A lone methionine, exposed on a target helix, sits near the middle of this binding site, ringed by other nonpolar side chains and by arginines. It belongs to UPF0434 protein MBELCI_0233, from Alphaproteobacteria, and the binder facing it is an 80-residue minibinder built from three helices. Every structure and every effect on binding described here is computed, not measured.

Target sequence: MTDDPNLPGDLPPPPVPPVDPIPDPGPDPRAGRAAFDRRMLEALVCPQTQGPLTYDAERQELVSRAANLAYPIRGGIPVMLADEARALE

Starting binder sequence: SAEKEFKKMVKDLKQWVENTDLSEDVKEMMIKIIDKLFDIVMEEAKEYDDDEDEEEFYRKHYEFMHAVIYQYYLSNKKKQ

This is the structural model for those sequences.
């Protein structure tokens, strides 16, 4: 581990999106974690309208009523691209 | 420590956002979301202070934050 006081201008690379659908291998009691994940998800706003999102746990989607879109959640990470979203109407 | 590493990574994430070519309005929205998520993670981390999973807790939540910010970046590049 090398910490330089003179950080180079390089940004940390973003994590490569999971190209392979790798399921979470650990089955967990999720009651507390589900509530935590919901709080994290509910802190987000719609990227098109900056309006609120509603978490649909049954469909695993974040619903933007203002945009008429439902963004899918893949592996616990929302995919907030319009061409990946479902039109509500 | 895991906490110190997490704080450093969040600081770097904010710097990454500032260095994008996104508009000031979008950058400010993204920074605000980072701050909201950071506050939530730090509050929840206090409840896991005694757990052996603290390192995994921070890593998992940073990965979430990073992935979300990247989604905002991509979404704003496709917004045309």
């Amino acid at each position: 581990m090398t910490d330089d006081p003179n950080l180079p201008g390089d940004l940390p690379p973003p994590p490569v999106p999971p190209v392979d659908p790798i399921p979470d291998p650990g089955p967990d009691p999720r009651a507390g974690r589900a509530a935590f994940d919901r709080r994290m998800l509910e802190a987000l706003v719609c990227p098109q309208t900056q309006g609120p999102l509603t978490y649909d746990a049954e469909r695993q989607e974040l619903v933007s009523r203002a945009a008429n879109l439902a963004y899918p959640i893949r592996g616990g990470i929302p995919v907030m691209l319009a061409d990946e979203a479902r039109a509500l109407e | 420590s895991a906490e110190k590493e997490f704080k450093k990574m969040v600081k770097d994430l904010k710097q990454w956002v500032e260095n994008t070519d996104l508009s000031e309005d979008v950058k400010e929205m993204m920074i605000k979301i980072i701050d909201k998520l950071f506050d939530i993670v730090m509050e929840e981390a206090k409840e896991y202070d005694d757990d052996e999973d603290e390192e995994e807790f921070y890593r998992k939540h940073y990965e979430f934050m990073h992935a979300v910010i990247y989604q905002y970046y991509l979404s704003n590049k496709k917004k045309q």

The methionine is the target's Met40. Phe36 and Leu44 share its helix, with Arg30, Arg33 and Arg39 close by. To one side lies a proline-rich loop, Leu11 to Pro14; to the other runs the stretch from Gly76 to Leu81, which offers both nonpolar side chains and backbone polar groups. The starting binder lays its second and third helices over this surface. It is the first incumbent, and each candidate below is compared with the incumbent of the moment.

Suppose N19Q and L74P are made together. The binder's Asn19, on helix 1, has no steady target contact, and its Leu74, on helix 3, only grazes the target's Leu81. What does the pair do? The candidate ranks level with the incumbent, which stays. Neither new side chain holds the target steadily. The pose moves, and binder residues Glu44, Ser75 and Lys78 lose contacts while Gln71 gains a hydrogen bond to the backbone of Pro78. Proline usually suits a helix poorly, yet the contacts don't show why the balance comes out even.

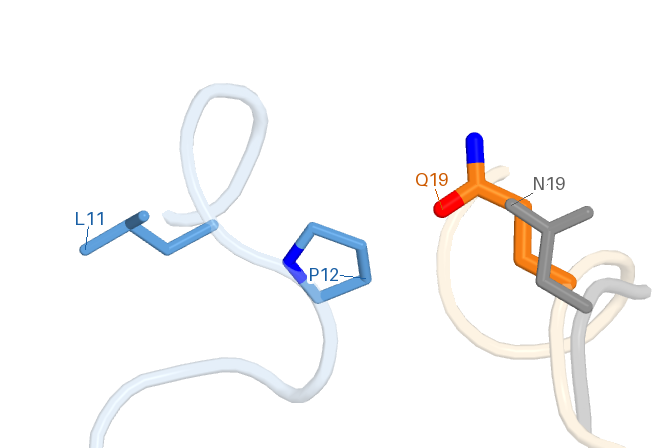
N19Q, with the old side chain in gray, the new one in orange and the target's Leu11 and Pro12 in blue. Here and below, any dashes link polar atoms that lie close in one sampled model; the text counts only contacts that most of the models share.

Next, what follows from M65Y with H66V, both on helix 3? In the incumbent, the binder's Met65 lightly meets the target's Met40, while His66 rests against Pro13, Pro14 and Pro15. This candidate is predicted to bind more weakly, so the incumbent remains. Tyr65 now lies firmly against Met40, but Val66 keeps only a slight touch on Pro14. Perhaps the smaller valine covers too little of the proline loop, though the two substitutions are not separated.

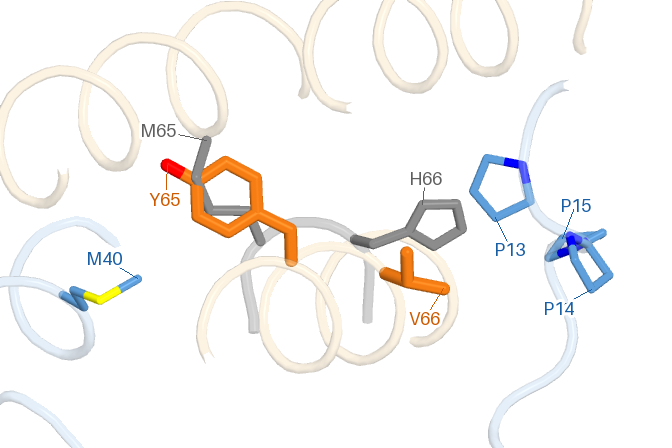
M65Y and H66V, drawn with the target's Pro13, Pro14, Pro15 and Met40.

Can the binder's Tyr72 do without its hydroxyl? Y72F is tried along with L74H. Tyr72, on helix 3, hydrogen-bonds to the backbone of the target's Val45 and lies against Pro47 and Met80; Leu74 just reaches Leu81. By the model, the candidate is about as likely to bind as the incumbent, which is kept. Phe72 loses the hydrogen bond but still covers Val45 and Pro47, and His74 settles on Leu81. The new contact at 74 may offset the lost polar one, but the pose also shifts, so the tie can't be assigned to either change.

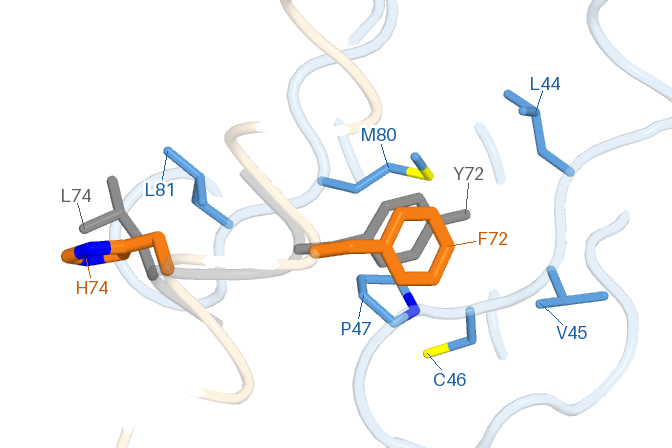
Y72F and L74H, drawn with the target's Leu44, Val45, Cys46, Pro47, Met80 and Leu81.

Now take F64W and S75E, again on helix 3 and again on the starting design. The binder's Phe64 sits on the target's Met40, Leu41 and Pro78; Ser75 touches Pro47 and hydrogen-bonds to the backbone of Met80. Does the pair help or hurt? It scores above the incumbent and takes its place. Trp64 reaches further, to Leu44 and Ile77, and hydrogen-bonds to the backbone of Gly76. Glu75 contacts Pro47 and Leu81 and hydrogen-bonds to Gln48. A likely reason is that both larger side chains add nonpolar and polar contact at once, but their shares are not isolated.

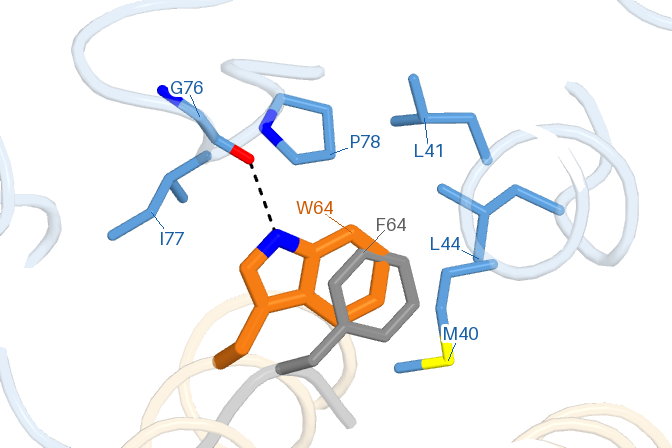
F64W, drawn with the target's Met40, Leu41, Leu44, Gly76, Ile77 and Pro78.

With Trp64 and Glu75 in place, what of D12Y? The binder's Asp12 lies on helix 1 and holds nothing on the target steadily. The substitution leaves the predicted ranking about where it was, and the incumbent stands. Tyr12 comes only lightly near the target's Asn6, while the binder's Trp16 and His66 each pick up a proline, Pro14 and Pro15. An aromatic ring probably gains little where it finds so little to cover.

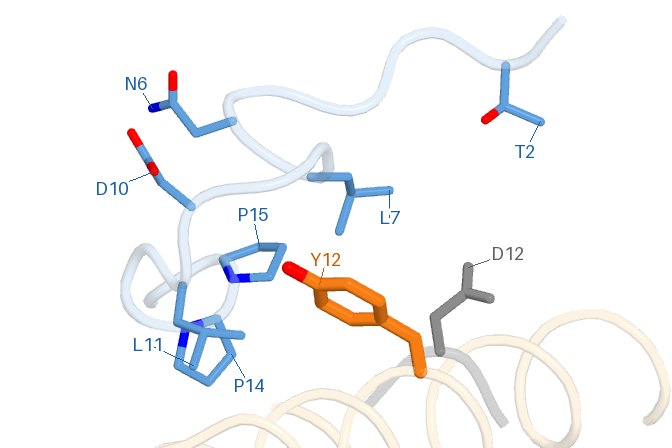
D12Y, drawn with the target's Thr2, Asn6, Leu7, Asp10, Leu11, Pro14 and Pro15.

What if two polar residues of helix 3 change together, as Q71T and K79M? The binder's Gln71 hydrogen-bonds to the backbone of the target's Pro78 and Met80 and covers Val79 and Leu81; Lys79 hydrogen-bonds to the backbone of Gln48. The pair is predicted to boost binding and becomes the new incumbent. Thr71 keeps the hydrogen bond to Met80's backbone and lies on Val79, Met80 and Leu81, whereas Met79 scarcely meets Pro47. Several contacts elsewhere disappear as the pose shifts. Threonine's mix of polar and nonpolar character may suit this stretch, but the gain belongs to the pair.

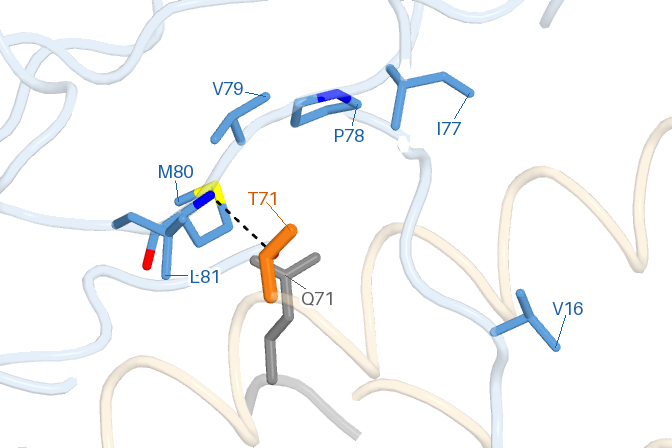
Q71T, drawn with the target's Val16, Ile77, Pro78, Val79, Met80 and Leu81.

How does the site take an acid at position 37? L37D comes with A67M. The binder's Leu37, in the middle of helix 2, covers the target's Met40 and Ala43; Ala67, on helix 3, rests on Ile77. The candidate ranks far worse, and the incumbent is retained. Asp37 still meets Met40 but loses Ala43, while Met67 stays on Ile77. A charged side chain against a nonpolar patch is a plausible cause, although A67M can't be cleared of a part in it.

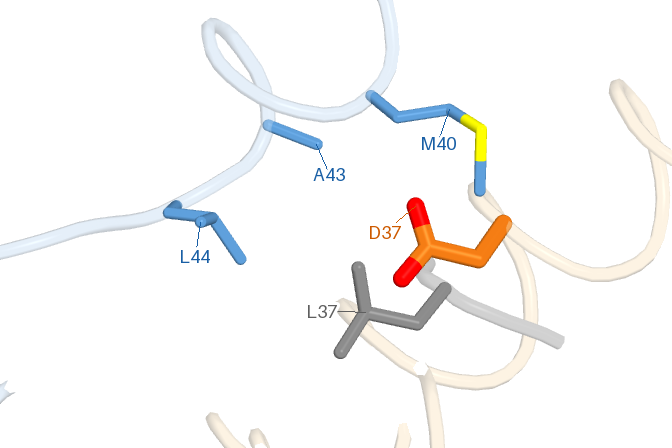
L37D, drawn with the target's Met40, Ala43 and Leu44.

D49E lengthens an acid by one carbon in the loop after helix 2. The binder's Asp49 has no steady partner on the target; does Glu49 find one? It does not, and the candidate scores about even with the incumbent, which carries on. The charge is unchanged and no contact is made, so little difference is to be expected.

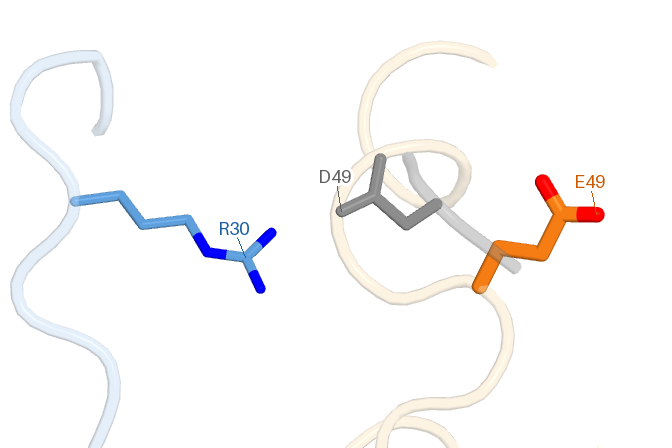
D49E, drawn with the target's Arg30.

Position 67 returns, this time alone: A67I. The binder's Ala67 is a small residue resting on the target's Ile77. Is there use for a larger one? The model says this candidate is more likely to bind, and it becomes the incumbent. Ile67 contacts the same Ile77, probably covering more of it with its larger nonpolar side chain. The binder's Lys60 now lies close to Arg33, a pairing of like charges that does not cancel the predicted gain.

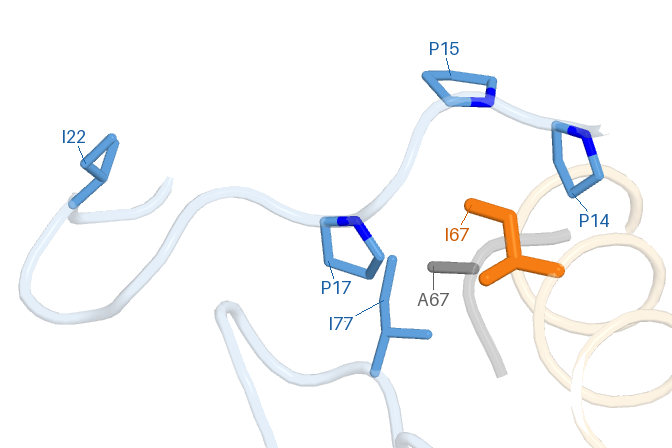
A67I, drawn with the target's Pro14, Pro15, Pro17, Ile22 and Ile77.

What happens when two charges leave helix 2, through K36V and E44I? The binder's Lys36 lies along the target's Ala43; Glu44 forms a salt bridge with Arg30 and touches Phe36. This candidate is predicted to bind less well, and the incumbent holds. Val36 only brushes Ala43, and Ile44 moves onto Asp37 and Met40. Losing an acid beside the target's arginines is a reasonable explanation, even though the binder's Glu47 picks up Arg39; K36V may contribute too.

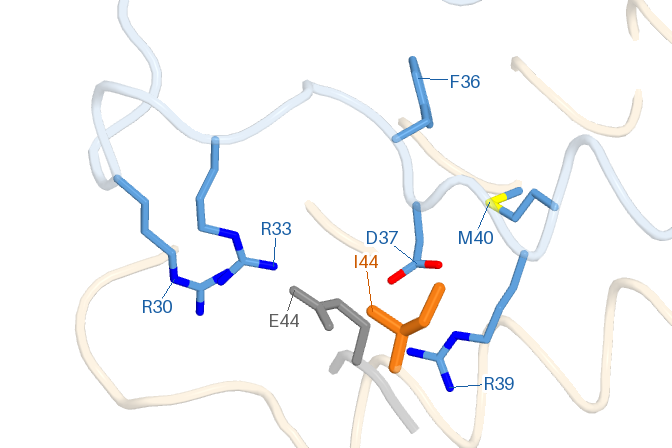
E44I, drawn with the target's Arg30, Arg33, Phe36, Asp37, Arg39 and Met40.

M65R is a single substitution on helix 3. The binder's Met65 makes only slight contact with the target's Met40. How much can so light a touch matter? A great deal, by the model: the candidate falls far below the incumbent, which stays. Arg65 grazes Met40 just as Met65 did, while the binder's Ile40 and Val41 lose contacts. A positive charge may sit badly in nonpolar surroundings, but the listed contacts don't account for so large a drop.

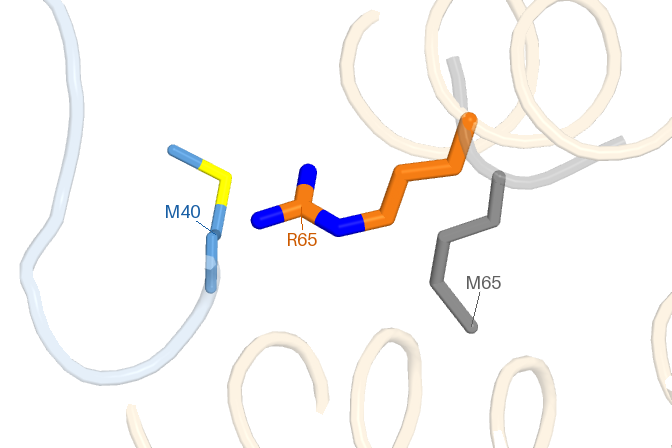
M65R, drawn with the target's Met40.

Does the ring at position 61 matter? In H61T, helix 3 gives up a histidine that lies on the target's Phe36. The candidate ranks about equal to the incumbent, and nothing is carried forward. Thr61 only skims Phe36 and Met40, and contacts by the binder's Trp16 and Tyr70 drop away. The contacts suggest a loss that the prediction doesn't show.

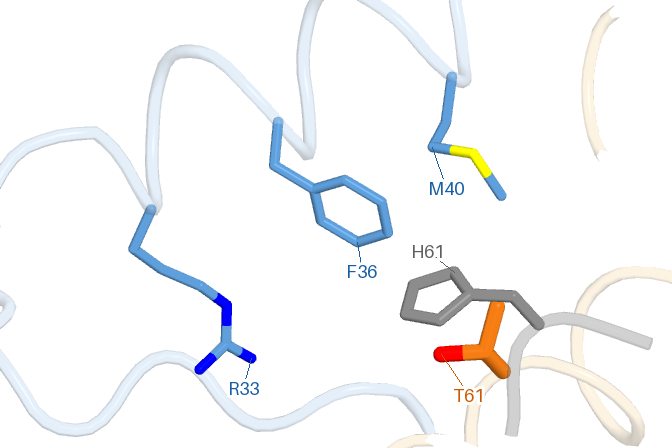
H61T, drawn with the target's Arg33, Phe36 and Met40.

And if the same histidine becomes a nonpolar, branched residue, H61I? Its contact at the outset is again Phe36. Once more there is no clear change in predicted binding, and the incumbent remains. Ile61 keeps Phe36, and the binder's Ile33 gains Val45. With threonine and isoleucine both level with histidine, this position appears tolerant.

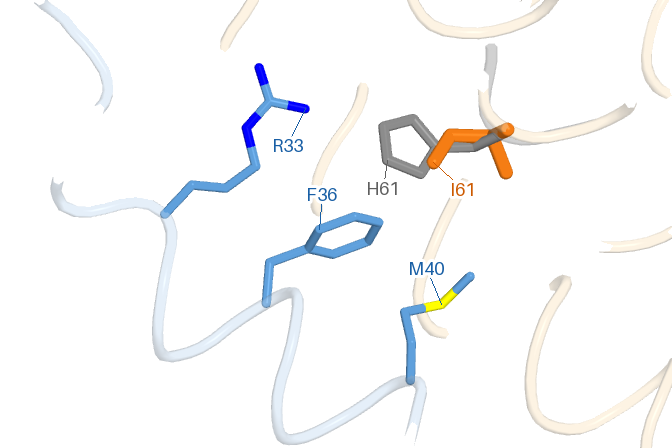
H61I, drawn with the target's Arg33, Phe36 and Met40.

E75L tests the acid at position 75 by itself. The binder's Glu75 touches the target's Pro47, Leu81 and Ala82, and hydrogen-bonds to Gln48 and to the backbone of Ala82. Can leucine stand in? The substitution is predicted to diminish binding, so Glu75 stays. Leu75 keeps Pro47 and Leu81 but has neither hydrogen bond, and Thr71 nearby loses its hold on Val79 and Met80. The missing polar contacts are the likeliest reason.

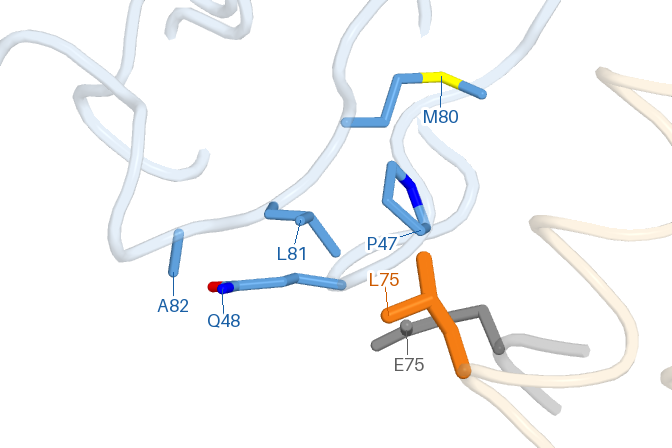
E75L, drawn with the target's Pro47, Gln48, Met80, Leu81 and Ala82.

What do D12I and E43L do as a pair? The binder's Asp12, on helix 1, has no steady contact, while Glu43, on helix 2, forms a salt bridge with the target's Arg39. The candidate is neither clearly better nor clearly worse, and the incumbent is unchanged. Ile12 and Leu43 both lack steady contacts, but the binder's Glu44 now pairs with Arg39. That substitute salt bridge may be why so little is lost.

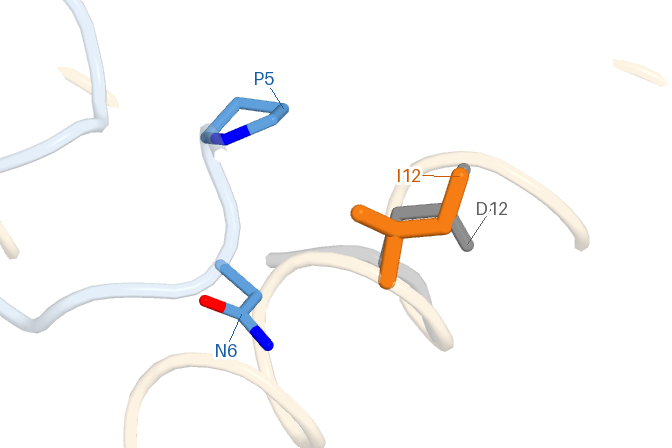
D12I, drawn with the target's Pro5 and Asn6.

Finally, could a large aromatic replace Leu37? L37Y is joined by E47Q, both on helix 2. The binder's Leu37 covers the target's Met40 and Ala43; Glu47 lies along Arg30. The pair scores far below the incumbent, which keeps its place. Tyr37 holds Met40 but not Ala43, Gln47 has no steady contact, and the pose shifts. Tyrosine may be too bulky or too polar here, though E47Q could share the blame.

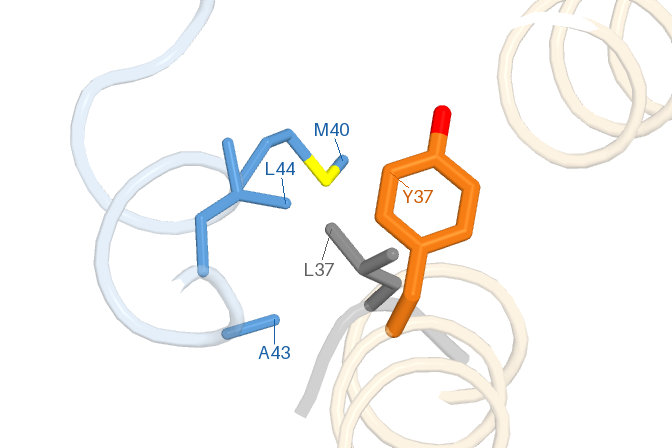
L37Y, drawn with the target's Met40, Ala43 and Leu44.

The overall best is therefore the candidate that adds A67I to F64W, S75E, Q71T and K79M. It ranks far better than the starting design, and its interface is predicted with confidence.

Final binder sequence: SAEKEFKKMVKDLKQWVENTDLSEDVKEMMIKIIDKLFDIVMEEAKEYDDDEDEEEFYRKHYEWMHIVIYTYYLENKKMQ

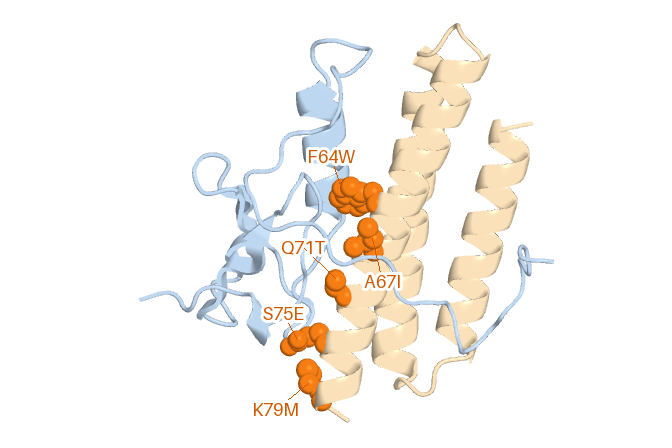
The whole final complex, with the target in pale blue, the binder in pale orange and the side chains that differ from the start as orange spheres.

What, then, does this target want from a binder? The predictions favor a nonpolar center matched to Met40, Ala43 and Ile77. Leucine at 37 looks important, since the candidates with aspartate and with tyrosine both fall far behind, each alongside a second change. Isoleucine at 67 is the clearest gain, because it is tested alone. Tryptophan at 64 fits the same surface, but arrives with S75E. Methionine at 65 is worth keeping: arginine there is heavily penalized, and tyrosine does poorly in a pair.

Around that center, the predictions favor polar groups that have a partner. Glutamate at 75, facing Gln48 and the backbone of Ala82, is preferred to leucine in a direct test. Threonine at 71 suits the stretch from Val79 to Leu81, with its credit shared with K79M. Acids on helix 2 face Arg30 and Arg39; removing Glu44 accompanies a loss, whereas removing Glu43 costs little when Glu44 can take over. Positions 12, 49 and 61 seem forgiving, so changes there promise little. What to avoid is charge or poorly fitting bulk at the nonpolar center, and the loss of polar contacts at its edge.